User: The target is the outer membrane lipoprotein Blc from Bacteroidota.

Target sequence: MERETTRNLIGSALLAVGGYLLFKSGNALPKKLAVIKPFDKEKFLGKWYEIARLDHPFEKNLTNVTATYSKKSNGKIEVVNRGYNEFEFNWKEADGKAKFKDDENRGALKVSFFGPFYAGYNVIEVDEDYNHMLVAGDNLDYLWILSRKTDIPGKVKDNFLSKAKKLGYKTSRLIWVEHNQD

Starting binder sequence: MEEVIEALEVILNYMKEEYGDKFSAPKIEVSEDSINLIFRRRKPEGDIVIMIRVKFSKDGGFSVMPMMWRER

This is the structural model for those sequences.
Amino acid sequence: MERETTRNLIGSALLAVGGYLLFKSGNALPKKLAVIKPFDKEKFLGKWYEIARLDHPFEKNLTNVTATYSKKSNGKIEVVNRGYNEFEFNWKEADGKAKFKDDENRGALKVSFFGPFYAGYNVIEVDEDYNHMLVAGDNLDYLWILSRKTDIPGKVKDNFLSKAKKLGYKTSRLIWVEHNQD
Amino acid sequence: MEEVIEALEVILNYMKEEYGDKFSAPKIEVSEDSINLIFRRRKPEGDIVIMIRVKFSKDGGFSVMPMMWRER
């Protein structure tokens, strides 16, 4: 009990420092970032293939990347991310949890893969049937294109790229993820 | 900045307080804009890895983001 309280205090201190300094970053999200509203939580659930990402250390060298979202009985969202590291010849699996920042009717979520540390997950574009979506993180270094299949139609891809460019993302740096396990 | 050194001390103390000696000493990866502390716990069913990323901004600030995963 006291140990868990101490752990939460230390974790909170780390989060507060990180959040404050992110606020001062020159790479912060545009102030006009709009998330999807209305957002359909039930259509969002299930398996998504990562079509593209802006690379970062947590996903370095990963192929065959998927994210699976499922609802728990308490209403929270369980997250399972998997990817294959082609240089180390192993699968990387991260279990996490997601919750809405405020209103379940908005596509503004946050996801944790370690303790009380949450990162932003902002659905900024999704088609009517929830087959393709564009997700932004906490700053211009984090962007994902997701699909229910291992590919994405060219028209949808061009639309997502155009929107990301207007928001300031460096789309030329996107990694287009290989899917060869299906 | 001295704030980064303090953050690294907080991270190391947290890992020792929370996990004791269950994880190896961290591997340190340094790049032009970040320091990554990588703690590994070997297990027969797959290693557990915790990466704590300290990313620097050009304005002199930094952010801290940890993530945990399993490798098989």

Reply: The structures and binding outcomes that follow are all computed by a model, not measured.

User: The binder's Arg70 makes a backbone hydrogen bond with the target's Glu93. How does R70I look for binding?

Reply: Very poor; predicted binding deteriorates sharply, and the model cannot place the binder reliably. Isoleucine could make the same backbone bond, so the arginine side chain probably matters, perhaps because its charge suits the acidic Glu93.

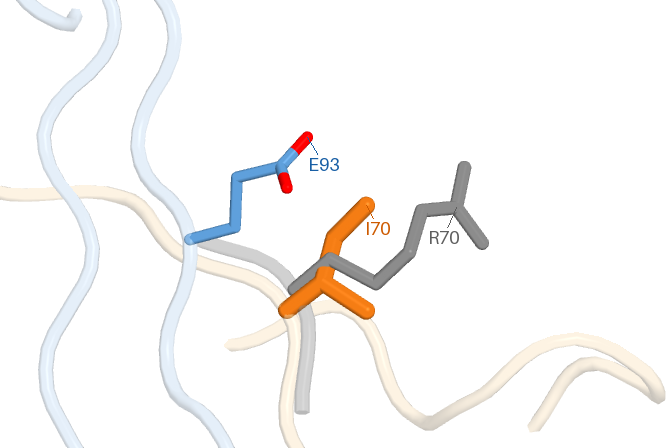
R70I beside the target's Glu93, with the old side chain gray, the new one orange and target residues blue. Dashes in these pictures mark polar contacts in a single prediction; some don't hold up in repeat predictions, and the text doesn't count them.

User: The binder's Arg72 pairs backbone to backbone with the target's Trp91. Would R72Q be a stronger or a weaker candidate?

Reply: Neither; it seems equivalent in the prediction, so the starting design remains the reference. Gln72 keeps the bond, which needs no particular side chain. The binder's Arg70 also gains salt bridges to the target's Glu93 and Asp95, without a net benefit.

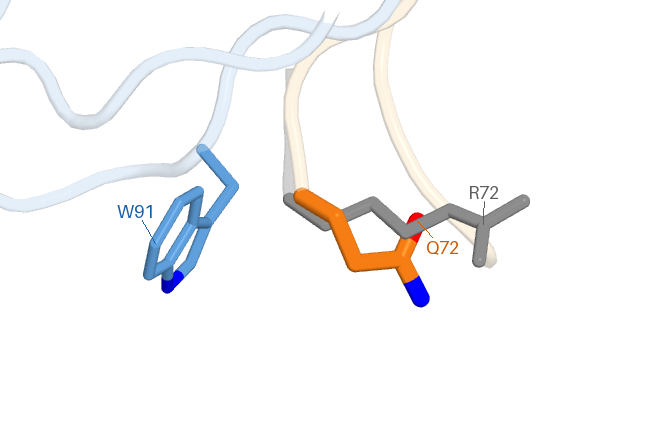
R72Q with the target's Trp91.

User: Consider E3F, in the binder's first helix, where Glu3 has no stable contact with the target. Does it raise, lower or preserve binding?

Reply: It preserves predicted binding. Phe3 finds no lasting partner either, so the ring presumably adds nothing to the interface.

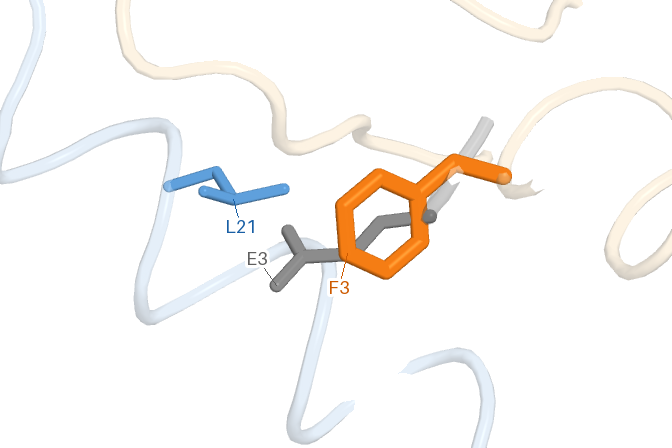
E3F with the target's Leu21.

User: Pro66, in the binder's fourth strand, rests against the target's Phe114 and Phe117. With P66E, would the binder hold on more firmly?

Reply: No, less firmly, the model predicts. Glu66 touches the same rings, but the pose shifts. The binder's helix picks up contacts with the target's Ile10 and Ala13, while hydrogen bonds from binder Arg53 to target Tyr142 and from binder Met68 to target Phe113 disappear. A carboxylate probably fits badly against this aromatic patch.

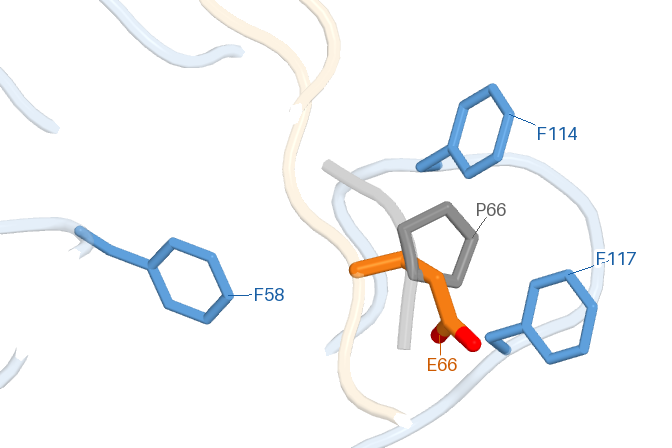
P66E with the target's Phe58, Phe114 and Phe117.

User: The binder's Met68 lies against the target's Phe114 and bonds to the backbone of Phe113. Rate M68F as a modification.

Reply: Most likely harmful, as predicted binding falls. Phe68 still meets Phe114, but the backbone bond is gone. The rigid ring may hold the chains apart where flexible methionine lets them pair.

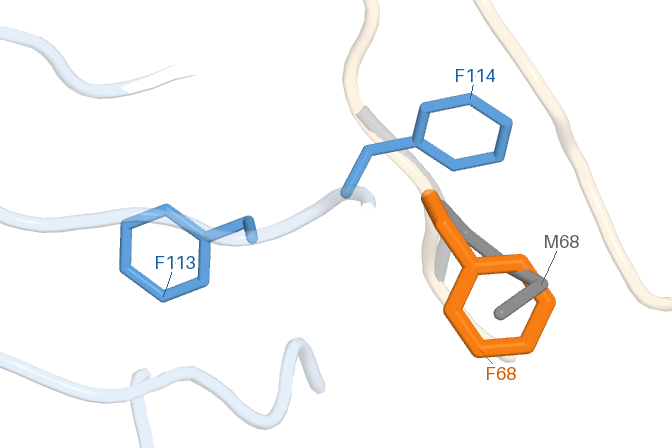
M68F with the target's Phe113 and Phe114.

User: Asp59, in a binder loop, only grazes the target's Lys24 and Ser25. Is the binder improved by D59W?

Reply: It appears not; predicted binding hardly changes. Trp59 settles on nothing in the target, which suggests this position is peripheral.

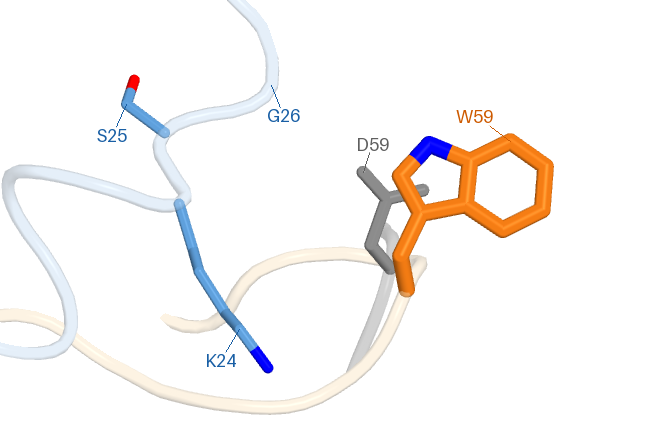
D59W with the target's Lys24, Ser25 and Gly26.

User: Back at the binder's Arg70, with its backbone bond to the target's Glu93, how does R70F look?

Reply: Very poor; predicted binding collapses, leaving no trustworthy pose. A branched and an aromatic hydrophobe now fare alike here, so the site probably favors a polar or positive side chain.

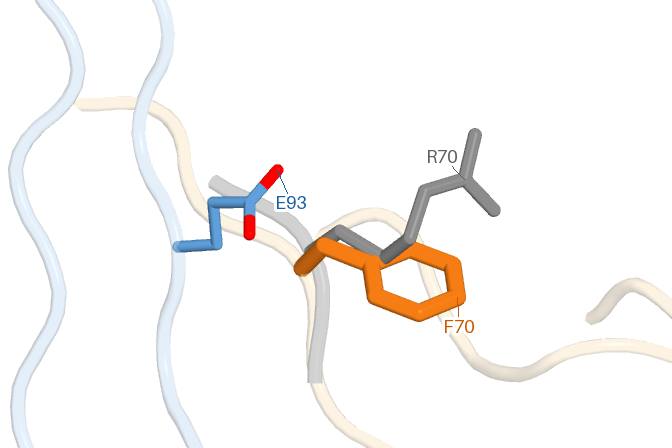
R70F with the target's Glu93.

User: Would E3I, again replacing the binder's Glu3 with its lack of firm contacts, make a stronger or a weaker candidate?

Reply: Neither; the model finds it equivalent. Ile3 does not engage the target, and the binder's Val10 loses touch with the target's Leu14 at no evident cost. Position 3 seems to contribute little.

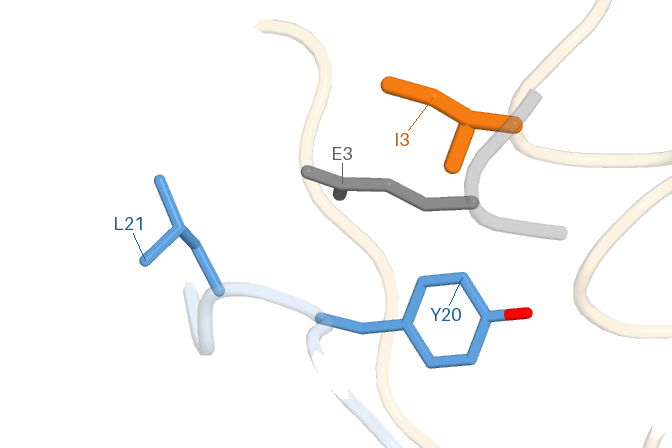
E3I with the target's Tyr20 and Leu21.

User: Consider E71K. The binder's Glu71 sits close to another negative charge, the target's Glu88. Does the mutation raise, lower or preserve binding?

Reply: It raises predicted binding, and this design becomes the reference. Lys71 forms a salt bridge with Glu88, and turning repulsion into attraction is the likely reason. The pose also shifts: binder Val10 moves from the target's Leu14 to Phe117, while binder Met1 and Ile5 reach the target's Val17 and Leu14, respectively.

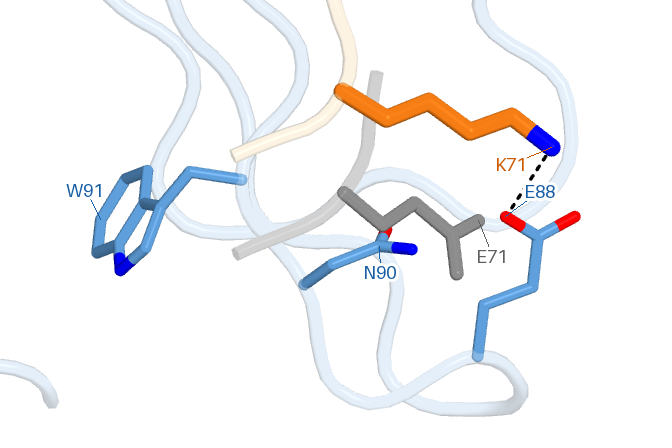
E71K with the target's Glu88, Asn90 and Trp91.

User: The binder's Met67 nestles against the target's Phe58 and Phe113. Would M67Q give a firmer hold?

Reply: No, the predicted hold is far weaker, with no dependable pose. Glutamine is similar in size to methionine, so polarity is the likely problem: these rings offer its amide no good hydrogen-bond partner.

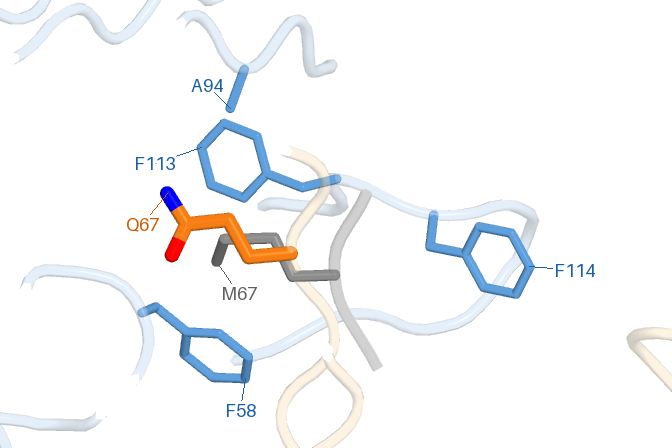
M67Q with the target's Phe58, Ala94, Phe113 and Phe114.

User: Gly61, in the binder's fourth strand, brushes the target's loop from Lys24 to Gly26. Rate G61M.

Reply: Most likely very harmful; the model no longer settles on a bound arrangement. There may be no room for a side chain beside that loop, or the binder may need a backbone shape that glycine adopts more easily.

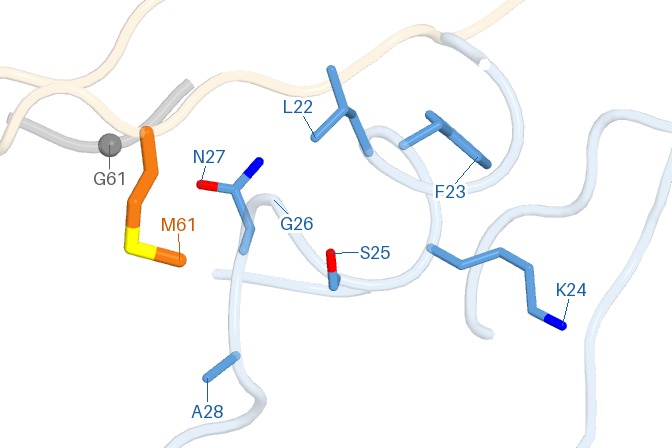
G61M with the target's stretch from Leu22 to Ala28.

User: Lys58, in a binder loop, has no consistent partner on the target. Is the binder improved by K58E?

Reply: It appears so; predicted binding improves, and K58E joins E71K in the reference. Glu58 has no consistent partner either, and the only other change is a lost contact between binder Ile28 and target Ser12. The contacts do not explain the gain.

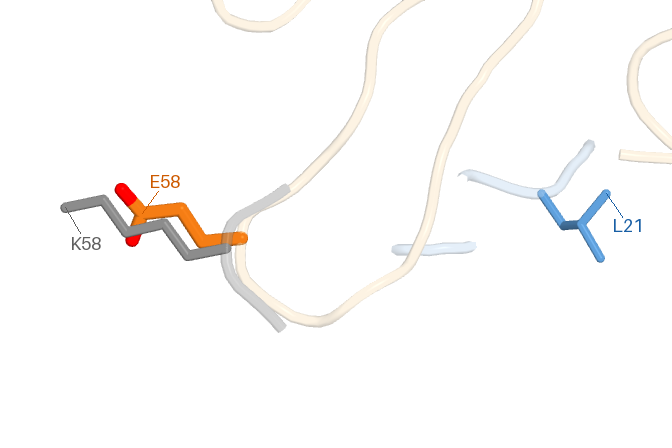
K58E with the target's Leu21.

User: In this new reference, the binder's Met67 still lies against the target's Phe58 and Phe113. How does M67Q look here?

Reply: Very poor again; predicted binding drops steeply and no reliable pose emerges. The same result in both backgrounds supports the inference that this site needs a nonpolar side chain.

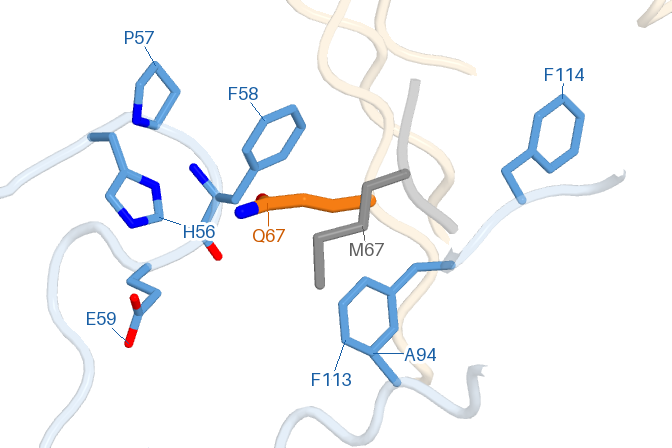
M67Q with target residues including Pro57, Phe58, Phe113 and Phe114.

User: The binder's Phe62 lightly touches the target from Leu21 to Ser25. Would F62Y be a stronger or a weaker candidate?

Reply: Much weaker, it seems, as the prediction yields no credible pose. Such light contacts hardly account for that. The added hydroxyl may be crowded or buried without a partner, either at the interface or within the binder itself.

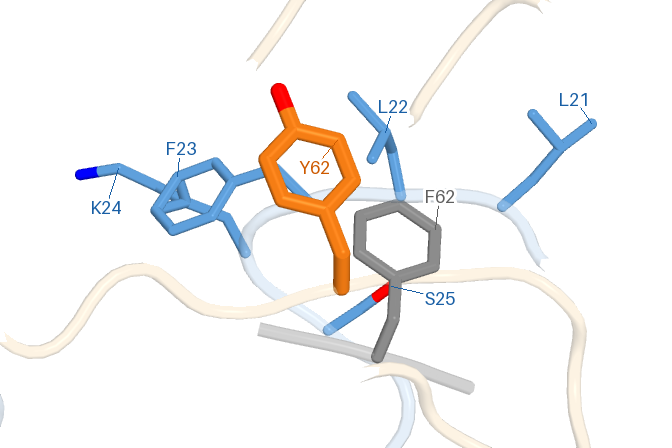
F62Y with the target's Leu21, Leu22, Phe23, Lys24 and Ser25.

User: Consider M1E. The binder's Met1 makes only glancing contact with the target's Leu14. Does this raise, lower or preserve binding?

Reply: It lowers predicted binding. Glu1 has no stable contact with the target. A charge may suit the nearby hydrophobic helix less well than methionine does, though so faint a contact is thin evidence.

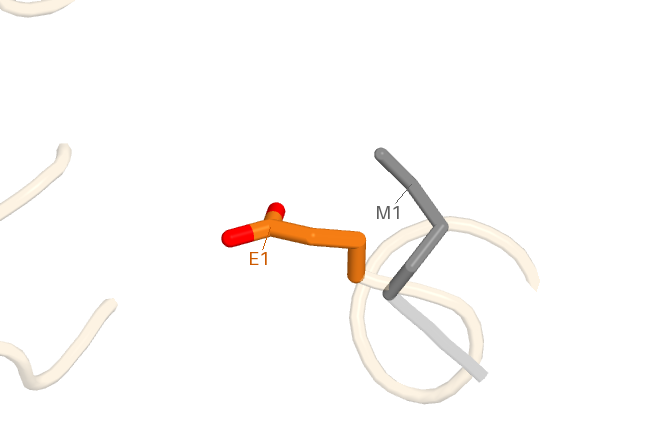
M1E, with no target residue close enough to be drawn.

User: Arg53, in the binder's third strand, leans on the target's Pro57 and Phe58 and hydrogen-bonds to Tyr142. Would R53H hold the target more firmly?

Reply: Yes, more firmly in the model, and R53H enters the reference. His53 stays against Pro57 and Phe58 but gives up the bond to Tyr142, while the binder's Arg72 gains side-chain contact with the target's Trp91. A compact, mostly neutral ring may suit this nonpolar spot better than a long charged chain.

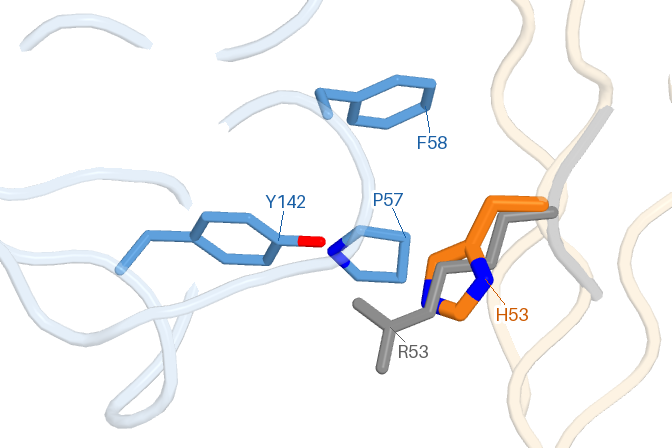
R53H with the target's Pro57, Phe58 and Tyr142.

User: The binder's Tyr14, in the first helix, covers the target's loop of Phe114, Gly115, Pro116 and Phe117. Rate Y14F.

Reply: Most likely neutral for predicted binding, so the reference keeps tyrosine. Phe14 covers the same residues, suggesting that the ring does the work and the hydroxyl is dispensable.

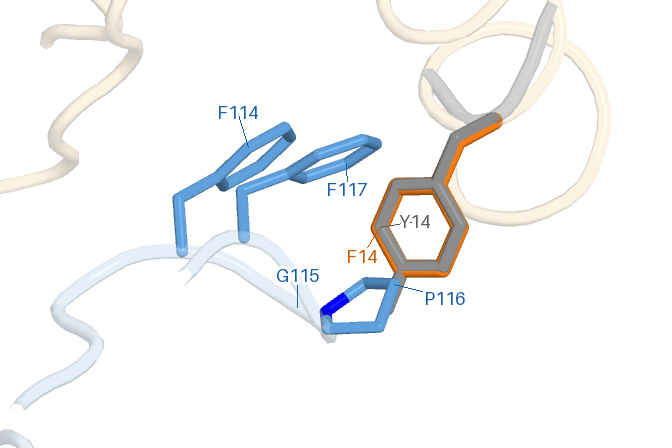
Y14F with the target's Phe114, Gly115, Pro116 and Phe117.

User: Which design is best overall, and what does this target want from a binder?

Reply: The best combines E71K, K58E and R53H. It is predicted to bind far better than the start, with a confidently modelled interface.

Its sequence is: MEEVIEALEVILNYMKEEYGDKFSAPKIEVSEDSINLIFRRRKPEGDIVIMIHVKFSEDGGFSVMPMMWRKR

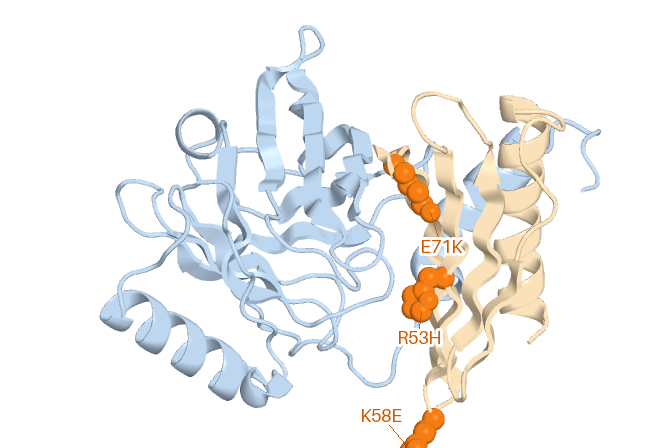
The final complex, with the target pale blue, the binder pale orange and the side chains that differ from the start as orange spheres.

The predictions favor a binder whose fourth strand pairs with the target's backbone: binder Phe62 with Lys24, Val64 with Leu22, Met68 with Phe113, Arg70 with Glu93 and Arg72 with Trp91. The middle of that strand, from Met65 to Met68, presents nonpolar side chains to the target's Phe58, Phe113, Phe114 and Phe117. The binder's Tyr14 adds an aromatic ring over the Phe114 loop, with phenylalanine serving equally well, and at binder position 53 histidine is preferred to arginine against the target's Pro57 and Phe58.

Near the target's acidic residues, the predictions favor positive charge: binder Lys71 facing Glu88 and Arg70 beside Glu93. Binder Lys55 also pairs with the target's Asp141, though that position is untested. Glutamate is favored over lysine at binder position 58 for unclear reasons, while positions 3, 59 and 72 tolerate the substitutions tried.

The changes to avoid in the binder, by these predictions, are hydrophobic replacements for Arg70, polar or charged ones for Pro66 and Met67, a rigid ring at Met68, added bulk at Gly61, a hydroxyl on Phe62 and glutamate in place of Met1.